Researcher: This site mixes oily helical side chains with charged and polar ones, so a binder must cover the former without stranding the latter away from water. The target is a Pseudomonadota protein containing the allosteric (dimerisation) domain of 2-isopropylmalate synthase LeuA.

Target sequence: MNSIFASPVIEVIQALSLDQLWHEAESLGRIEVDHRIGGAAAYRVQIRFSRRSGTTVWAQGEDTNIAFAMAKAINEAREMGAGESK

Starting nanobody: QVQLQESGGGLVQAGGSLRLSCAASGNTPLPLLMGWYRQAPGKEREFVAAINVNGVTGYADSVKGRFTISRDNAKNTVYLQMNSLKPEDTAVYYCASLLTGYWGQGTQVTVSS

Predicted complex (target, then binder):
């Protein structure tokens, strides 16, 4: 990679603690984390929750950085309705 | 699916100010990581500012000191206060959910000399 400039976006993401992200994810559903070894090592975070209909759904996020993967899964889960008041 | 709606764009003279707003539609809370990007005609979309749920911010060098990003969790709204506007700030400004790739429709900001 020829770019070595620090991204202000990376700084904003890295200021979130994993403890804070984990607590947020737990409020939405059951957390599963998978770390793929070899190749492009990546974290896959899944948040499982039940919709009001009773259907179990999974939100997920993947990234080489665990905090980024967690944030992606949280955002996806919320878009899918996790944590909404019923 | 989250939908982001920008507002507050318009025509302003150089040196002026505008405040952009970005709200999540429906009952969807704001994503944890929000940002503003802009795209001028014939140019690539570029980063402007970002904010996380804790209020930590980051800015592109070209706007640092002139623009301020903020979030109001009670209103599920992100703002971009733009001061000391220059003609080169003319662009469509997009609110975005960082990392997930969701974008608003964009709001035009035009700064006349």
């Amino acid at each position: 990679m020829n770019s070595i400039f620090a991204s202000p976006v990376i700084e904003v993401i890295q200021a979130l603690s994993l403890d804070q992200l984990w607590h947020e994810a737990e409020s939405l559903g059951r957390i599963e984390v998978d770390h793929r070894i070899g190749g492009a090592a990546a974290y896959r975070v899944q948040i499982r929750f039940s919709r009001r209909s009773g259907t179990t759904v999974w939100a997920q996020g993947e990234d080489t950085n665990i905090a980024f993967a967690m944030a992606k899964a949280i955002n996806e889960a919320r878009e899918m309705g996790a944590g909404e008041s019923k | 699916q989250v939908q982001l709606q920008e507002s507050g764009g318009g025509l302003v003279q150089a040196g002026g100010s505008l405040r952009l707003s970005c709200a999540a539609s429906g009952n969807t809370p704001l994503p944890l990581l929000m940002g503003w990007y802009r795209q001028a005609p014939g140019k690539e979309r570029e980063f402007v500012a970002a904010i996380n749920v804790n209020g930590v911010t980051g800015y592109a060098d070209s706007v640092k000191g002139r623009f301020t990003i903020s979030r109001d969790n009670a209103k599920n709204t992100v703002y971009l206060q733009m001061n000391s506007l220059k003609p080169e700030d003319t662009a469509v400004y997009y609110c975005a959910s960082l990392l997930t790739g969701y974008w608003g429709q964009g709001t035009q900001v035009t700064v006349s000399s």

Modeller: All structures and binding effects here are computed predictions, not measurements. Numbering runs sequentially along each chain, without an antibody scheme. Each variant edits the best nanobody so far, the parent sequence.

Researcher: If we swap in T100→L and Y102→N in CDR3, does the binder hold on any differently?

Modeller: Yes, it is predicted to hold on better. The start has no reliable placement; now L100 rests against target R78, which hydrogen-bonds to the binder's L100 backbone and N102. Leucine plausibly suits arginine's hydrocarbon stem, though neither edit is isolated. Both carry forward.

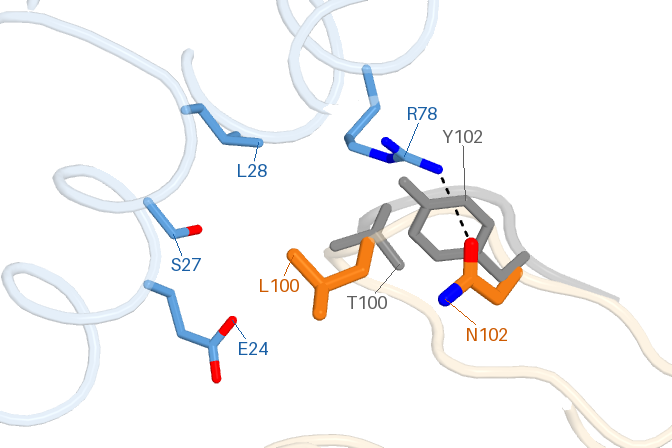
T100→L and Y102→N near target E24, S27, L28 and R78, with the old binder overlaid on the new pose (old side chains gray, new orange, target blue). Each close-up shows one of several predicted models, with close polar atoms joined by dashes; the description keeps to bonds found in a majority of the models.

Researcher: Tell me what N52→Y in CDR2 with L98→V in CDR3 does to affinity.

Modeller: It sharply lowers predicted affinity. In the parent sequence, N52 hydrogen-bonds to the target's V12 backbone and lies against V12 and L16, while L98 meets target I4. The variant has no dependable pose, and either edit could be responsible.

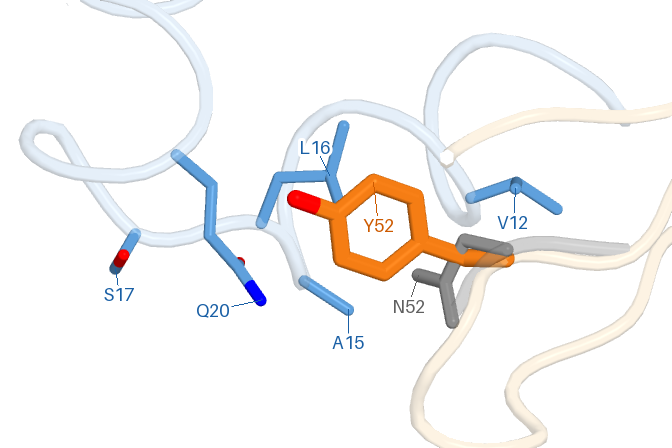
N52→Y overlaid on the parent pose, near target V12, A15 and L16.

Researcher: Does the variant with L33→W in CDR1 and L99→F in CDR3 bind more tightly?

Modeller: No, modelled binding is far weaker, with no settled placement. L33 sits against target V12 and I13, and L99 grazes target I4, L21, A71, I74 and R78. Aromatic rings may be too bulky for this largely oily patch.

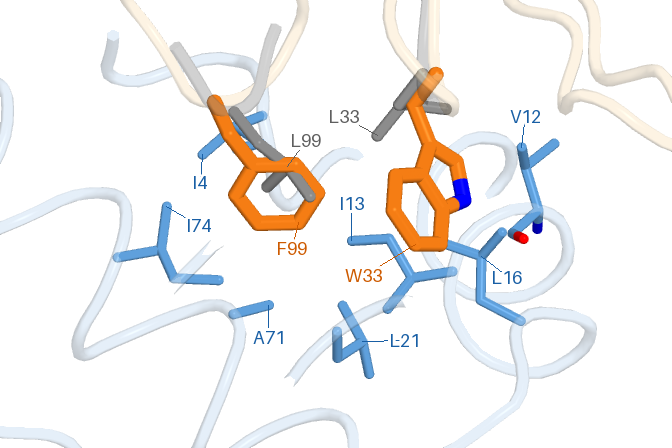
L33→W and L99→F overlaid on the parent pose, near target V12, I13, L21 and I74.

Researcher: In your view, does G58→L in CDR2 make the binder stick better?

Modeller: No, predicted binding worsens and the pose becomes uncertain. G58 only skims target P8 and V12, but light contact at a glycine need not mean room for a side chain.

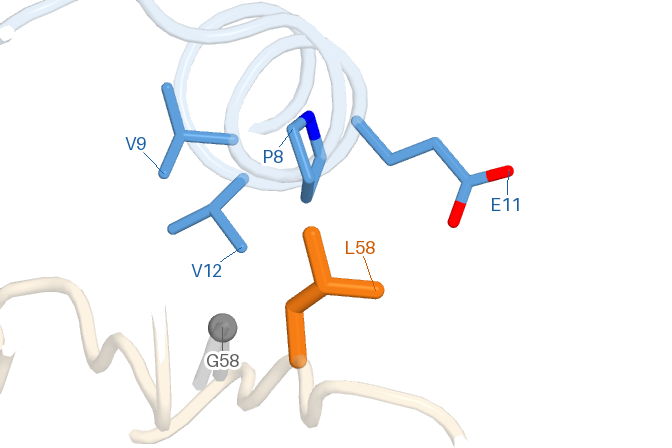
G58→L near target P8, V9, E11 and V12.

Researcher: Would A50→W in CDR2 with L99→F leave it binding any differently?

Modeller: Yes, much more weakly in the prediction. A50 lightly brushes target V9 and V12, and enlarging it alongside L99 leaves no clear pose. Both variants containing F99 fare badly, but each also adds a tryptophan, so the cause stays open.

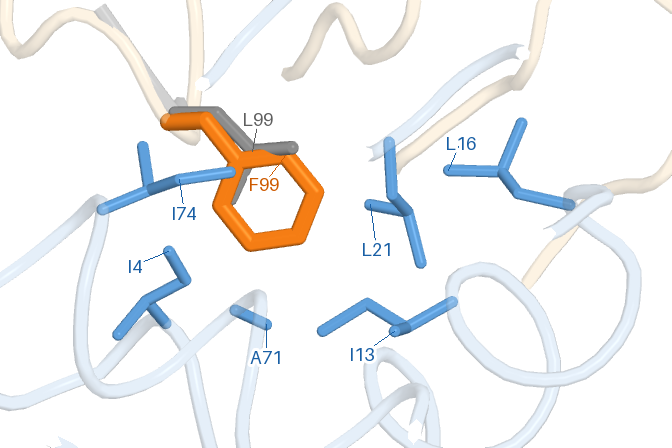
L99→F overlaid on the parent pose, near target I13, L21, A71 and I74.

Researcher: If we swap in L32→F in CDR1, does the hold change?

Modeller: Yes, it is expected to loosen. L32 lies along target Q20 and E24, whereas the variant cannot be placed reliably. A rigid ring may fit their flexible stems less well.

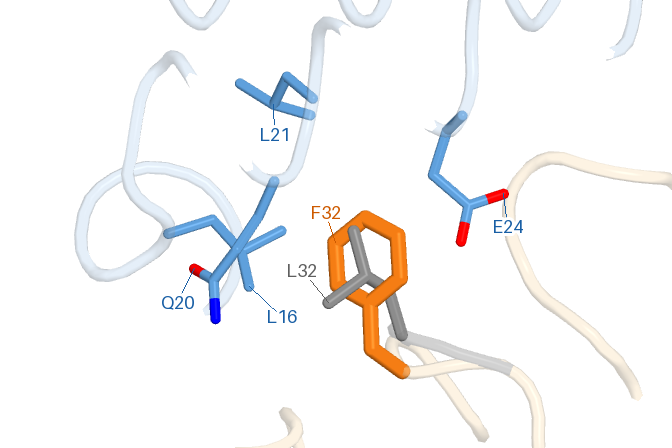
L32→F overlaid on the parent pose, near target L16, Q20, L21 and E24.

Researcher: What does N52→R do to affinity?

Modeller: Predicted affinity falls steeply, and the pose is unresolved. Arginine can donate hydrogen bonds too, but is probably too long to reproduce asparagine's bond to the target's V12 backbone. Size could also explain the earlier tyrosine variant.

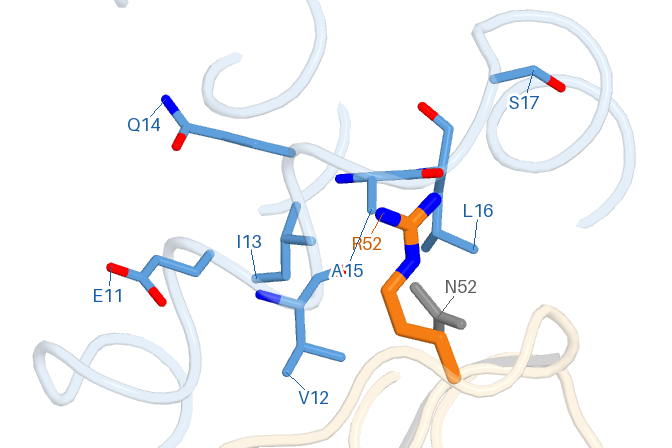
N52→R overlaid on the parent pose, near target V12, A15 and L16.

Researcher: Does L32→F with N54→E in CDR2 bind more tightly than the parent sequence?

Modeller: No, computed binding is weaker, without a convincing pose. N54 hydrogen-bonds to target Q20 and the A15 backbone, and glutamate lacks its donor group. Still, L32→F is harmful alone, so glutamate's share is unknown.

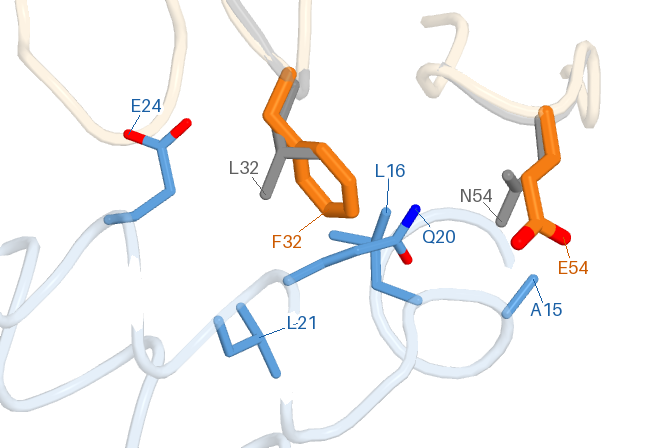
L32→F and N54→E overlaid on the parent pose, near target A15, Q20 and E24.

Researcher: Does L32→S with T57→V in CDR2 make it stick better?

Modeller: No, it is predicted to stick worse, and its placement is doubtful. Serine offers less hydrocarbon to target Q20 and E24, which may matter, although T57, at the edge of target V12, changes too.

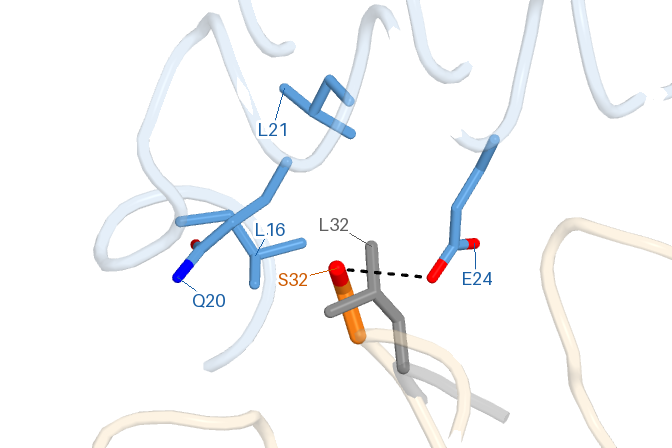
L32→S near target L16, Q20, L21 and E24.

Researcher: Would Y59→W in CDR2 with G101→N in CDR3 change binding?

Modeller: Yes, modelled binding is stronger, and both edits enter the parent sequence. W59 brushes target P8 just as tyrosine does. G101 has no consistent contact, while N101 just reaches the polar target residues N75 and E79. Such faint contacts do not really explain the gain.

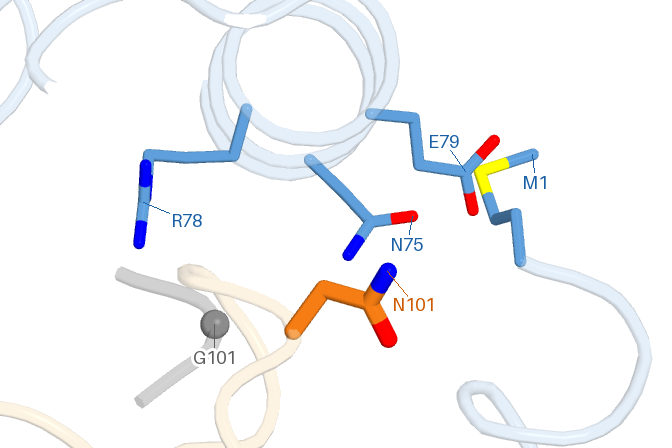
G101→N near target M1, N75, R78 and E79.

Researcher: With L32→P and L100→Y swapped in, does it hold on differently?

Modeller: Yes, its predicted hold is far poorer, with no trustworthy pose. In the current parent sequence, L32 covers target L16, Q20, L21 and E24, while L100 meets target E24 and R78 and bonds to R78 through its backbone. Proline may distort CDR1, or tyrosine may crowd that charged pair.

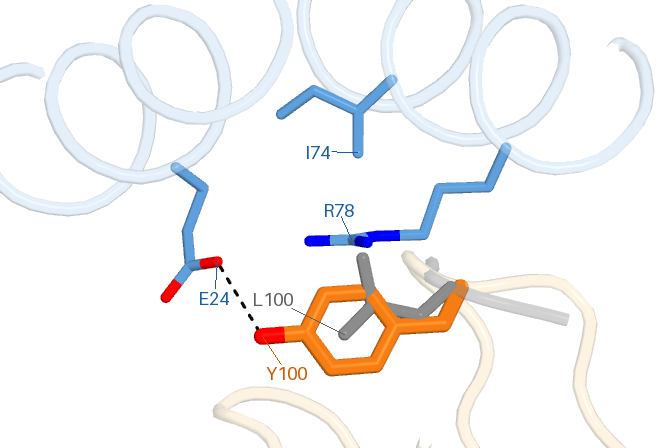
L100→Y near target E24, I74 and R78.

Researcher: Tell me what L100→T with N101→L does to affinity.

Modeller: It lowers computed affinity. T100 still touches target R78 but loses the backbone hydrogen bond and the contact with target E24. Binder N102 also loses its bond to R78, and binder L32 its contact with target L21. L101 presses more fully against target N75 and E79, apparently without compensating.

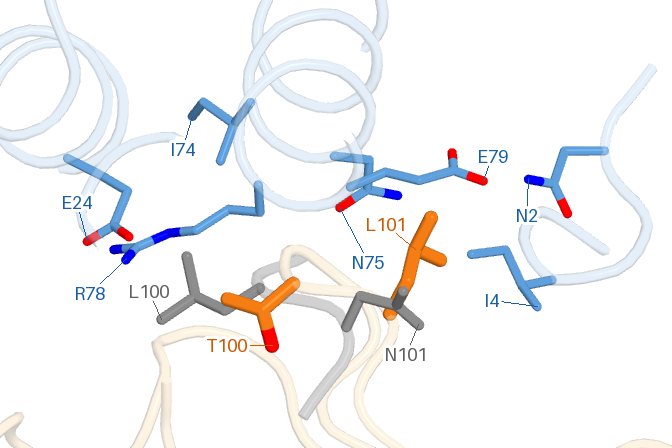
L100→T and N101→L near target E24, N75, R78 and E79.

Researcher: Does the variant with L33→R and G58→L bind more tightly?

Modeller: No, predicted binding is far weaker and the placement unclear. The drop exceeds that of G58→L alone, suggesting that charged arginine is a poor replacement for leucine against oily target V12 and I13.

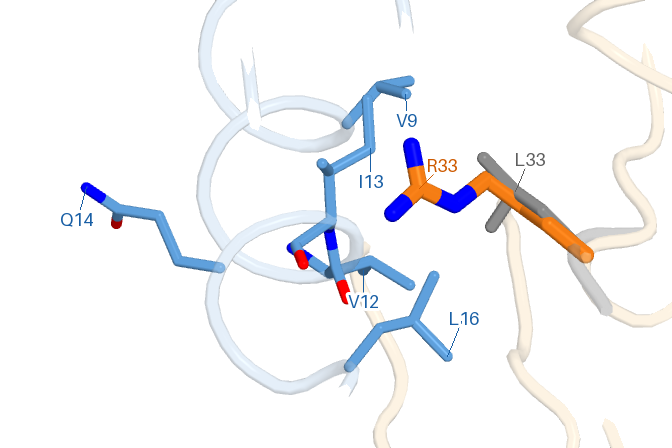
L33→R overlaid on the parent pose, near target V9, V12, I13 and L16.

Researcher: Would you expect P29→F with L32→P, both in CDR1, to stick better?

Modeller: No, it is expected to stick much worse, with no firm pose. P29 has no lasting target contact, whereas L32 spans target L16, Q20, L21 and E24. Both variants containing P32 fall sharply, which casts suspicion on that proline without isolating it.

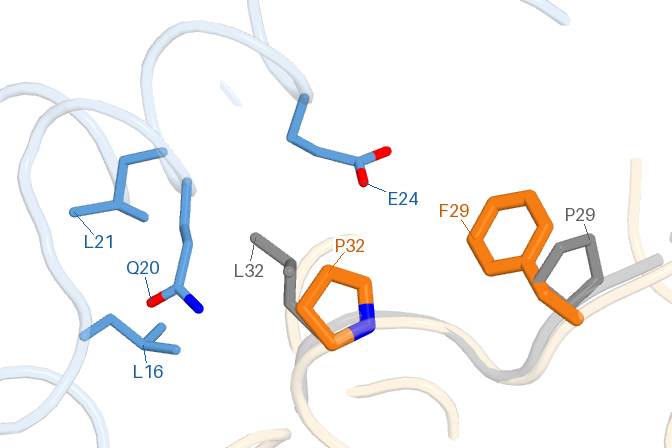
P29→F and L32→P overlaid on the parent pose, near target L16, Q20, L21 and E24.

Researcher: Would L98→I leave it binding any differently?

Modeller: Yes, far more strongly by prediction, and the edit carries forward. I98 keeps leucine's contact with target V9 and its backbone hydrogen bond to target N75, and adds target I4. Elsewhere, binder F47 gains contact with target A6, and binder L99 with target I13. Branching nearer the backbone may seat the whole face more snugly.

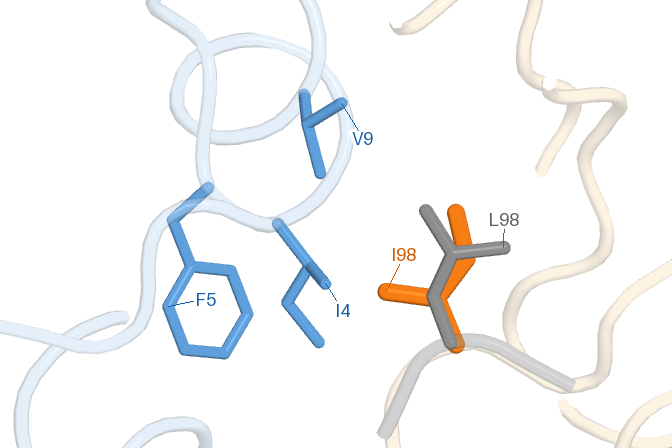
L98→I near target I4, F5 and V9.

Researcher: If we swap in N101→G, does the hold change?

Modeller: Not really; the predicted hold is about the same, and the parent sequence keeps N101. Asparagine skims target N75, R78 and E79, and glycine only N75, so this side chain seems dispensable here.

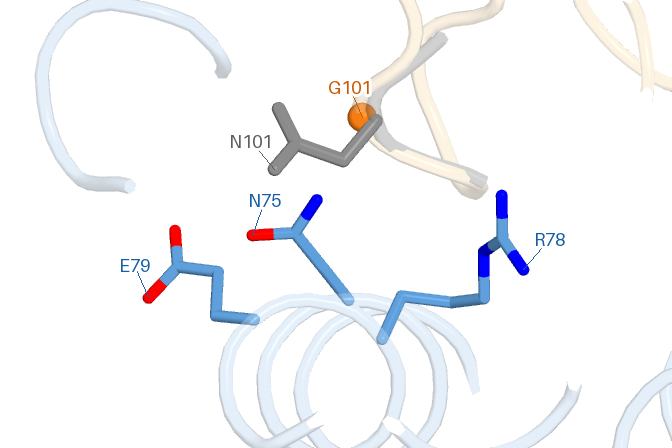
N101→G near target N75, R78 and E79.

Researcher: Which design is best overall?

Modeller: The one carrying Y59→W, L98→I, T100→L, G101→N and Y102→N. It is predicted to bind far better than the start, with moderate confidence in its interface.

Final sequence: QVQLQESGGGLVQAGGSLRLSCAASGNTPLPLLMGWYRQAPGKEREFVAAINVNGVTGWADSVKGRFTISRDNAKNTVYLQMNSLKPEDTAVYYCASILLNNWGQGTQVTVSS

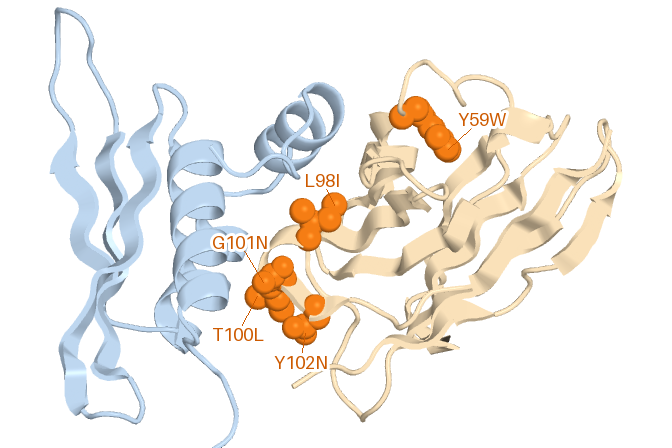
The whole final complex, with the target pale blue, the binder pale orange and side chains that differ from the start as orange spheres.

Researcher: What does this target want from a binder?

Modeller: The predictions favor medium-sized aliphatic side chains on its oily surface: binder I98 against target I4 and V9, L33 against target V12 and I13, L99 against target I13 and A71, and L32 beside target L16 and L21. Binder V56 and the framework aromatics Y37, F47 and W103 extend that cover.

They also favor well-placed hydrogen bonds. The binder's short amides N52 and N54 reach the target backbone, its I98 and L99 backbones engage target N75, and its L100 and N102 together hold target R78. Binder position 101 accepts asparagine or glycine.

The predictions argue against phenylalanine at binder position 32, arginine at 33 or 52, and leucine at 58. Proline at 32 and aromatics at 33, 50, 52, 99 or 100 look unfavorable too, though only in paired edits. Overall, they favor refining a side chain's shape over adding bulk where the interface already fits.